# Designing a nanobody against a probable chorismate pyruvate-lyase

An aspartate in a loop, next to a hydrophobic patch, marks this site on a probable chorismate pyruvate-lyase from Colwelliaceae.

Target: MFELKQQFPIGLDVNWVSADNAPTLQRLNDWLLDPSSLTARLKQHCSDFKVQVLGQKIEGCQAHEANDKILLGEQVLVREVVLFCDDIPHVFARSLLPLRSLTGKQQALAHLGEQSLGQVLFNDPALRREVVEVAEIEPSLRVCELAAMLNLKVNHNLWGRRSLFFIEDKPLMVAEVFLPGARAYIQQEL

Starting nanobody: QVQLVESGGGLVQAGDSLTLSCAASGRTFGIVATGWFRQHPGKEREFVASIQRFTGRTYYADSVKGRFTISRDDVKNMVYLQMNSLKPEDTAVYYCAARTIYGPPDIAEEYDYWGQGTQVTVSS

Modelled complex:
């Protein structure tokens, strides 16, 4: 939808904290801290999985997203998508792919189209996941406006995670926010 | 409020094609899917096709798969139903419908807005 793509970049300016500070809700933590592919897990619970790309662009890494592996001002490919399960929006994802990481076989990561970055990463046997952080999503953030544009009722605080991945010492950062319709928020499954 | 206006109905021969149009106006930002239902004489409305607003995914009733195609023009706020290889059993009043909640596409009770309908008659 052109209207959604006009919102790119949504951004994600949150206070990431250690996974040790994850919420105490067992269902939500099971999803937030799941070491496996989020895409693979979503596909297990739906008949039709779709990636909707909001946009991609190169920009300098901003201070609130920088760390000792992906530096302030470093040129990164920013990619934002919404993951749909059976036409219901489940996850907003924001990825930072440093240009220095998009070399060799990893050049293909710049040209994913509607493929899930998470799925492609977890199919690579050289993948290493080093850091997982979590955040509660403030209602004023643009990801909550995105949820409203998708006609999702935001009746509770949303949660996200951020993972630092490596393939052959090349860093990649992926943040994911569970939208209001996501299974992470359902008290009873099935 | 959302208003839906269908057009394009008429009388045709078996094997002909028709295109139905649905124009949406008003507060359309809450719509998550738009579809077509039809009502045969003396029967309840039945699902024909739908298109999801954000994914663009389409759904079809088994009776129309391969013959009908739903599409949209987001700039004009239009949804179309291309009906090919029409049969006498396709004779019905066709309704455009829109919904604001996510869910299975074929449940008429979950659609919030309805057009007035347009008659399609297919003679043998």
């Amino acid at each position: 939808m052109f209207e959604l793509k006009q919102q790119f970049p949504i951004g994600l300016d949150v206070n990431w904290v250690s996974a040790d500070n994850a919420p105490t809700l067992q269902r939500l933590n099971d999803w937030l801290l799941d070491p496996s592919s989020l895409t693979a897990r979503l596909k297990q619970h739906c008949s039709d999985f779709k990636v909707q790309v909001l946009g991609q662009k190169i920009e300098g890494c901003q201070a609130h997203e920088a760390n000792d592996k992906i530096l302030l001002g470093e040129q990164v490919l920013v990619r934002e998508v919404v993951l749909f399960c059976d036409d219901i929006p489940h996850v907003f994802a924001r990825s930072l792919l440093p240009l220095r990481s998009l070399t060799g076989k990893q050049q293909a990561l710049a040209h994913l189209g509607e493929q899930s970055l998470g799925q492609v990463l977890f199919n690579d046997p050289a993948l290493r996941r080093e850091v997982v952080e979590v955040a509660e999503i403030e209602p004023s953030l643009r990801v909550c406006e995105l949820a409203a544009m998708l006609n999702l009722k935001v009746n509770h605080n949303l949660w996200g995670r951020r993972s630092l991945f490596f393939i052959e010492d090349k860093p990649l950062m992926v943040a994911e926010v569970f939208l209001p319709g996501a299974r992470a928020y359902i008290q009873q499954e099935l | 409020q959302v208003q839906l206006v269908e057009s394009g109905g008429g009388l045709v021969q078996a094997g002909d094609s028709l295109t139905l149009s649905c124009a949406a106006s008003g507060r359309t930002f809450g719509i998550v899917a738009t579809g077509w239902f039809r009502q045969h004489p003396g029967k309840e409305r039945e699902f024909v096709a739908s298109i999801q607003r954000f994914t663009g995914r389409t759904y079809y009733a088994d009776s129309v798969k391969g013959r009908f195609t739903i599409s949209r023009d987001d700039v004009k706020n239009m949804v179309y139903l291309q009906m090919n290889s029409l049969k006498p059993e396709d004779t019905a009043v066709y309704y455009c419908a829109a919904r604001t909640i996510y869910g299975p596409p074929d449940i008429a009770e979950e659609y919030d807005y309805w057009g007035q309908g347009t008659q399609v008659t297919v003679s043998s």

Structures and binding effects here are computed judgments, not measurements. Numbering is sequential along each chain, without an antibody scheme.

The aspartate is target D87, met by the nanobody's CDR2. Nearby, binder F54 rests against target L4, F84 and L150, while CDR1 and CDR3 reach target N151. All substitutions are in the binder, and each variant is built from and compared with the best design so far.

## Variant 1

Does G30S/F54E/R57K confer improved recognition of the target?

Result: No, predicted recognition worsens greatly, and no reliable binding position emerges. F54E puts a charge where a ring meets target L4, F84 and L150, a plausible cost. K57 keeps the positive charge that pairs R57 with target D48.

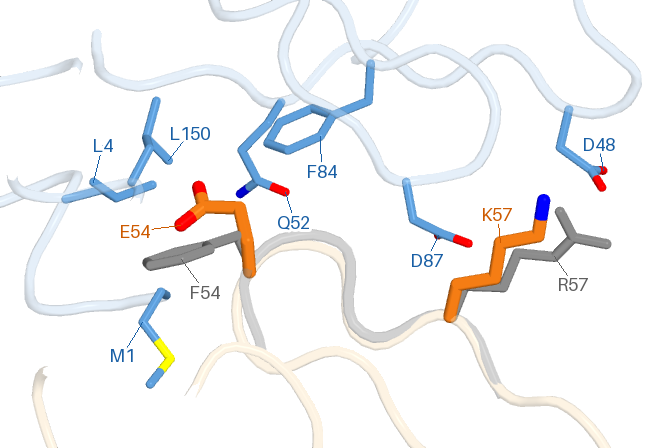
F54E and R57K on the earlier pose near target F84 and D48, with old side chains gray, new ones orange and target residues blue. Each close-up shows one of several predicted models, with close polar atoms joined by dashes; the text goes by what most predictions agree on, which may be fewer bonds.

## Variant 2

Is Q52G/F54I/R57S/T100V a help, a hindrance or neither for binding?

Result: A major hindrance, by prediction. The model cannot place the binder with confidence. Isoleucine is hydrophobic but may fit the patch less well than F54's flat ring. The side chains touching target D87 from positions 52 and 57 also shrink, so the cause is uncertain.

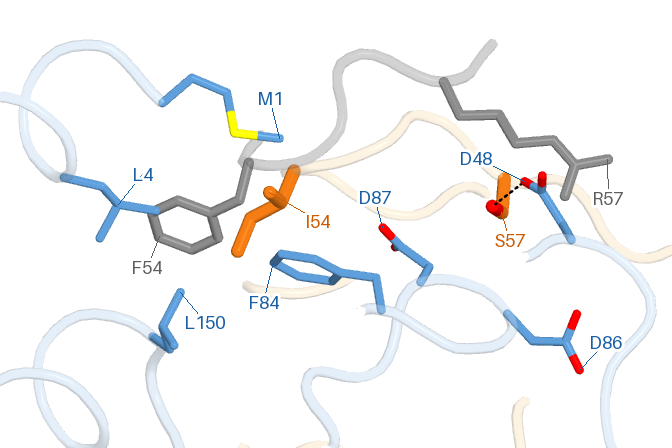
F54I and R57S near target L4, D48, F84 and D87.

## Variant 3

How would V32F/F54Y/T100I/Y102E change engagement with the target?

Result: It sharply weakens predicted engagement, leaving the binder's position unresolved. Y102E removes a ring that lies against target I88, P89 and L152, and introduces negative charge near target D87. F54Y adds a hydroxyl at the hydrophobic patch, and V32F adds bulk beside target N151. Any could contribute.

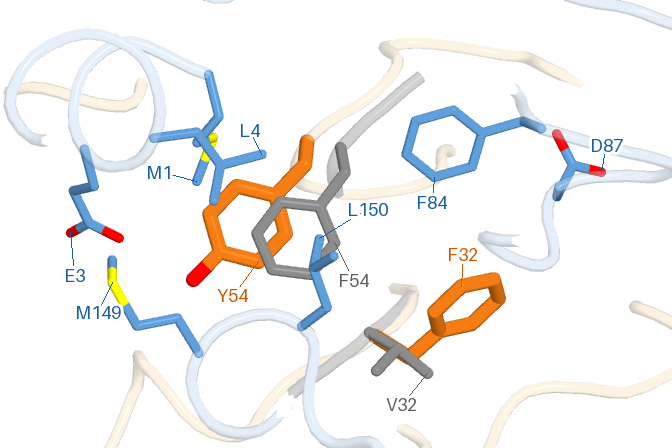
F54Y and V32F on the earlier pose, with target L4, F84 and L150.

## Variant 4

Is G30S/Q52N/R57S/T100D likely to strengthen binding?

Result: Yes, the prediction improves, and this becomes the best design so far. R57's salt bridge to target D48 gives way to hydrogen bonds from S57 to target K50 and D87. A small hydroxyl may suit these opposite charges, though no substitution is isolated.

N52 still touches target D87, and positions 30 and 100 keep their backbone hydrogen bonds to target N151. Binder T55 trades contact with target K50 for a backbone hydrogen bond to target Q52.

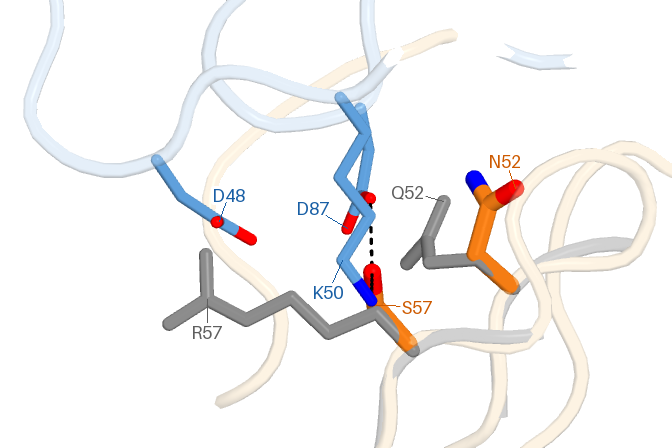
R57S and Q52N with target D48, K50 and D87.

## Variant 5

Does R53K/F54L/D100G improve recognition?

Result: No, computed recognition is far poorer, with no dependable docking. Lysine keeps R53's charge but may not reproduce its salt bridge to target E3. Leucine offers less surface than F54 to target M1, L4, F84 and L150, and glycine may loosen CDR3.

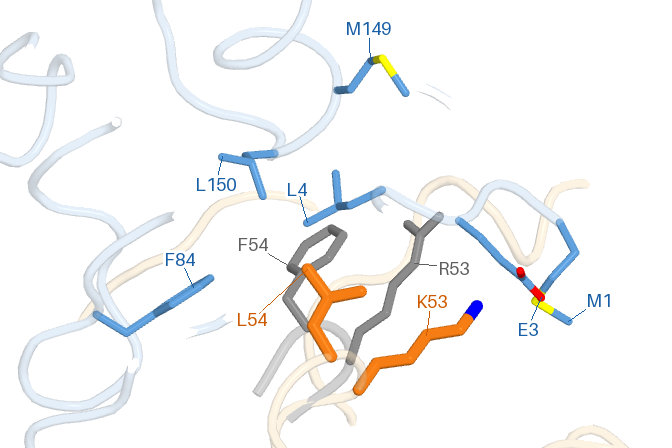
F54L and R53K near target M1, E3, L4 and F84.

## Variant 6

What is the verdict on S30R/A33R/D100T/I107V: help, hindrance or neither?

Result: A severe predicted hindrance. No trustworthy complex forms, although F54 is intact. S30R puts a long, charged side chain where the backbone bonds to target N151. A33 and I107 make no consistent target contact, so changing them might disturb the nanobody's own loops.

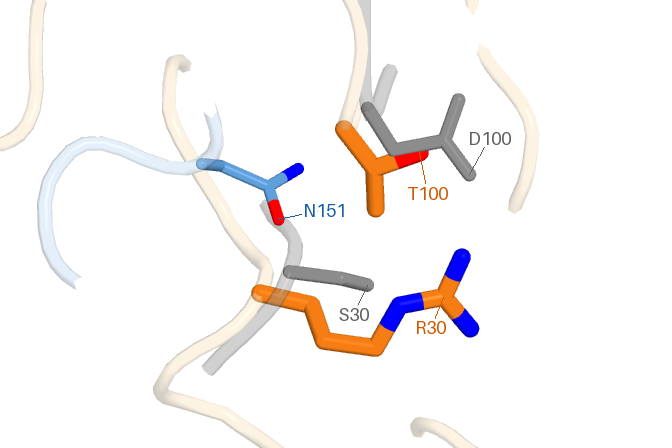
S30R and D100T with target N151.

## Variant 7

How would S30K/N52H/F54P/D100E affect engagement?

Result: Modelled engagement becomes much weaker, and the placement is uncertain. Proline removes F54's ring from the hydrophobic patch and restricts the CDR2 backbone. Histidine also adds bulk beside target D87, while both positions that bond to target N151 gain longer side chains.

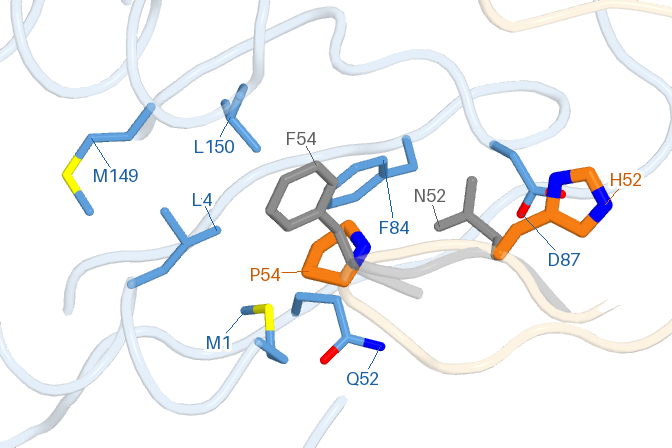
F54P and N52H on the earlier pose near target L4, F84 and D87.

## Variant 8

Is S30V/R53L/F54Y/D100L likely to strengthen binding?

Result: No, it is predicted to weaken it greatly, with no credible arrangement of the pair. Leucine cannot replace R53's salt bridge to target E3. Tyrosine retains a ring at 54, but its hydroxyl may fit the nonpolar surroundings poorly.

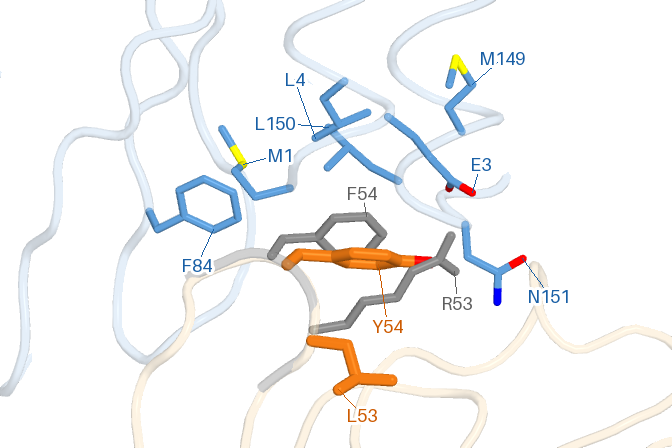
F54Y and R53L on the earlier pose near target E3, F84 and L150.

## Variant 9

Does S30K/S57R/E110Y confer better recognition?

Result: No, predicted recognition falls steeply, and the binder finds no convincing position. S57R removes the hydroxyl that bonds to target K50 and D87. Yet the starting design docks with arginine there, so S30K, beside target N151, or E110Y, which has no steady contact to lose, may also matter.

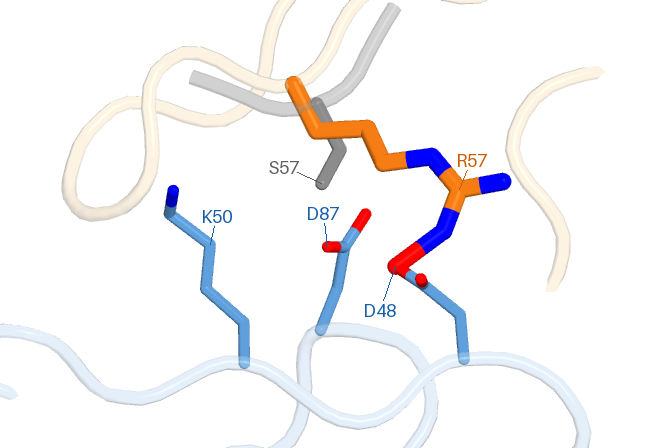
S57R with target D48, K50 and D87.

## Variant 10

Would S30D/N52R/R53I help binding, hinder it or do neither?

Result: It hinders it badly in the model, leaving the docking unsettled. Arginine at 52 could in principle pair with target D87, but may be too long for the space. R53I meanwhile removes the charge that pairs with target E3.

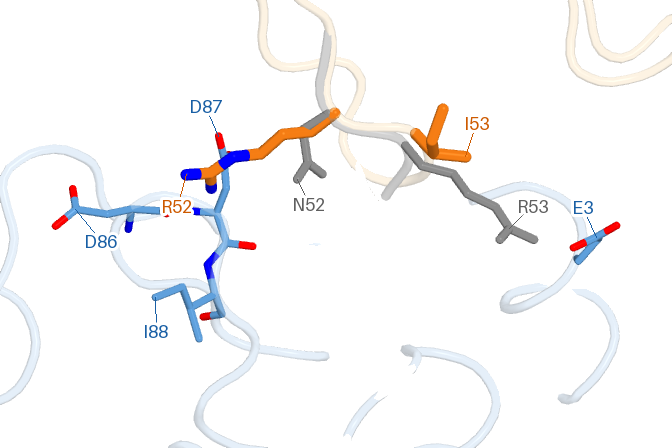
N52R and R53I on the earlier pose near target E3 and D87.

## Variant 11

How would S30D/N52G/F54R/P105A change engagement?

Result: It greatly weakens computed engagement, and no firm placement results. F54R brings positive charge to the hydrophobic patch, plausibly as unsuitable as glutamate's negative charge. N52G and P105A may also make CDR2 and CDR3 more flexible.

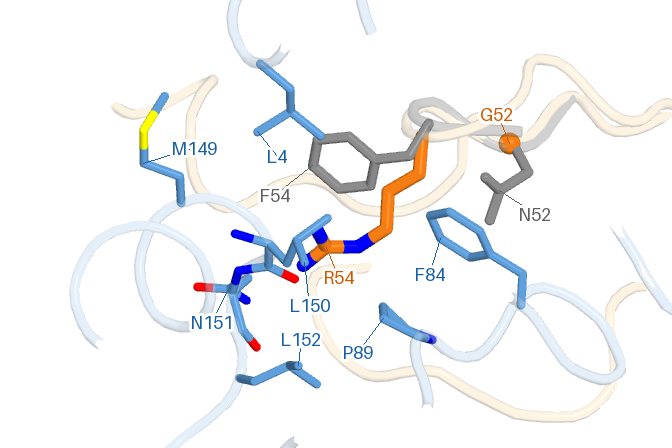
F54R and N52G on the earlier pose, with target L4, F84 and L150.

## Variant 12

Is F54A/T55W/S57D likely to strengthen binding?

Result: No, much weaker binding is expected, and the complex is poorly defined. Alanine leaves little to cover the hydrophobic patch. T55 and S57 both hydrogen-bond to target D87, and their hydroxyls give way to a bulky ring and a potentially repulsive negative charge.

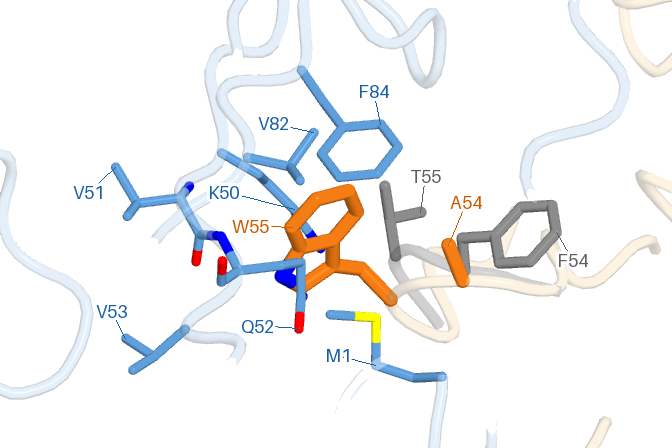
T55W and F54A on the earlier pose near target K50, Q52 and F84.

## Variant 13

Does N52A/Y59K/D100V confer improved recognition?

Result: Yes, predicted recognition improves, making this the best design so far. Y59's hydrogen bond and contact with target D87 are exchanged for a salt bridge from K59 to target D48, an acid that R57 pairs with in the starting design. This may help, though the substitutions are not tested separately.

A52 still touches target D87. V100 loses the backbone bond to target N151 and only grazes it, while binder V32 gains contact there. Binder T55 returns to target K50 and gives up its bond to target Q52.

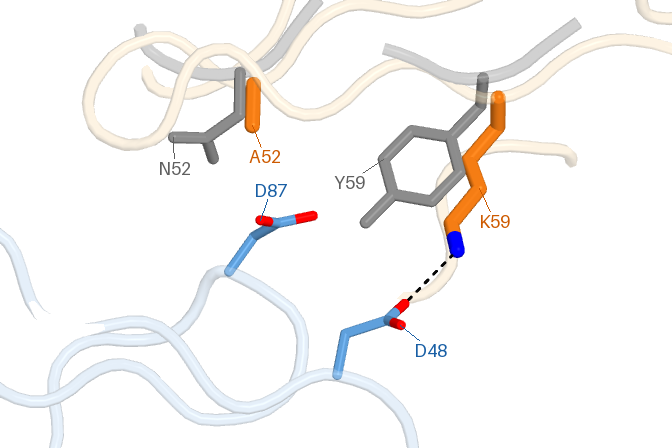
Y59K and N52A with target D48 and D87.

## Variant 14

Is A52Y/R53Y/F54L/T55F a help, a hindrance or neither?

Result: A predicted hindrance, with the binder docking in a shifted position. Y53 loses the salt bridge to target E3, and L54 keeps target M1 and F84 but loses L4 and L150. Y52 reaches target I88, and binder residues 54 to 57 make backbone hydrogen bonds to target D87.

These gains apparently do not compensate, as hydrogen bonds also vanish from binder S30, S57 and Y102 to target N151, K50 and L150, respectively.

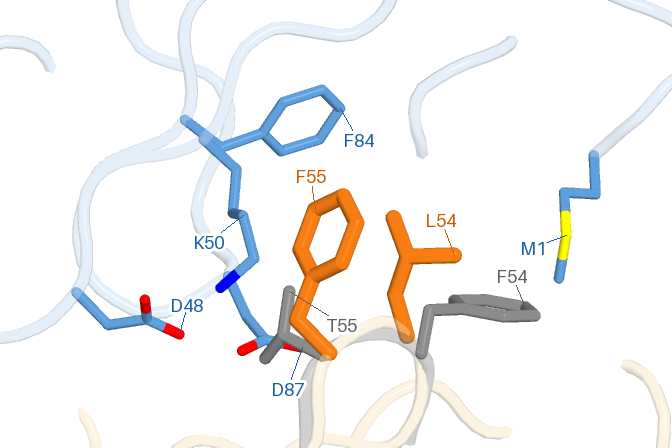
F54L and T55F near target K50, F84 and D87, with the old binder laid onto the new pose.

## Variant 15

How would F29N/R53K/Y102W change engagement?

Result: It markedly weakens predicted engagement, with no reliable fit. Tryptophan is larger than Y102 and lacks its hydroxyl, a likely source of the hydrogen bond to target L150's backbone. R53K alters the partner of target E3. F29 only brushes target N151, but may support CDR1's shape.

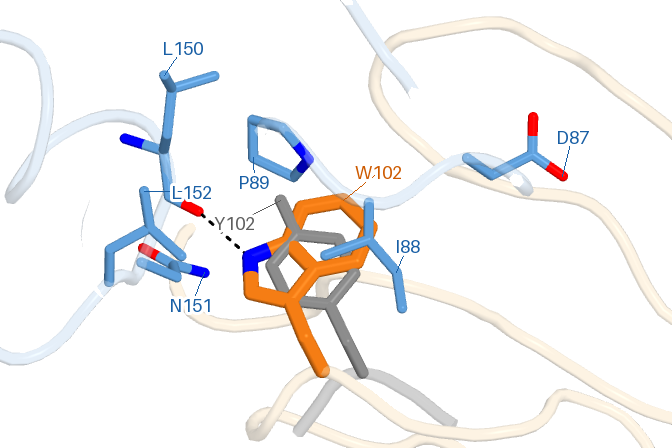
Y102W with target I88, P89, L150 and L152.

## What the target wants

Variant 13 is the best overall, carrying G30S/Q52A/R57S/Y59K/T100V relative to the start. Its predicted binding is far better, although confidence in the modelled interface is only moderate.

Final nanobody: QVQLVESGGGLVQAGDSLTLSCAASGRTFSIVATGWFRQHPGKEREFVASIARFTGSTKYADSVKGRFTISRDDVKNMVYLQMNSLKPEDTAVYYCAARVIYGPPDIAEEYDYWGQGTQVTVSS

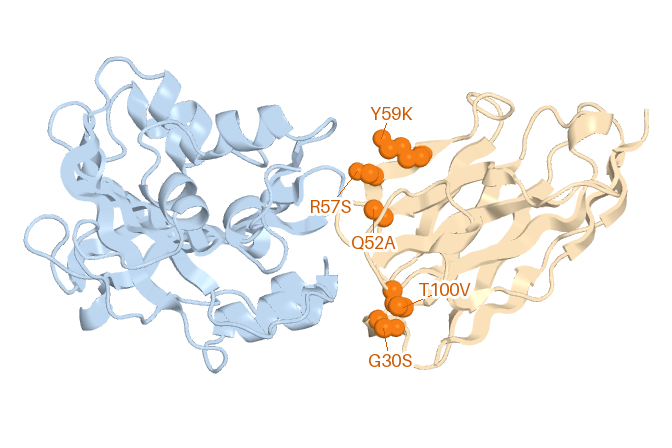
The final complex, with target pale blue, binder pale orange and side chains that differ from the start as orange spheres.

Every variant changes several residues, so individual preferences are inferences. The predictions favor keeping two aromatic residues in the binder: F54 against target M1, L4, F84 and L150, and Y102 against target I88, P89 and L152. Every variant replacing either fares worse, as does every one replacing R53, the partner of target E3.

Around target D87, the predictions favor a compact residue at binder position 52 and small hydroxyls at 55 and 57, with lysine at 59 reaching target D48. Near target N151, they favor a small residue at 30 that keeps its backbone hydrogen bond, while 100 accepts threonine, aspartate or valine.

The changes they disfavor are charge or lost ring surface at 54, bulky rings at 52 and 55, charged residues at 30, and loss of the arginine at 53.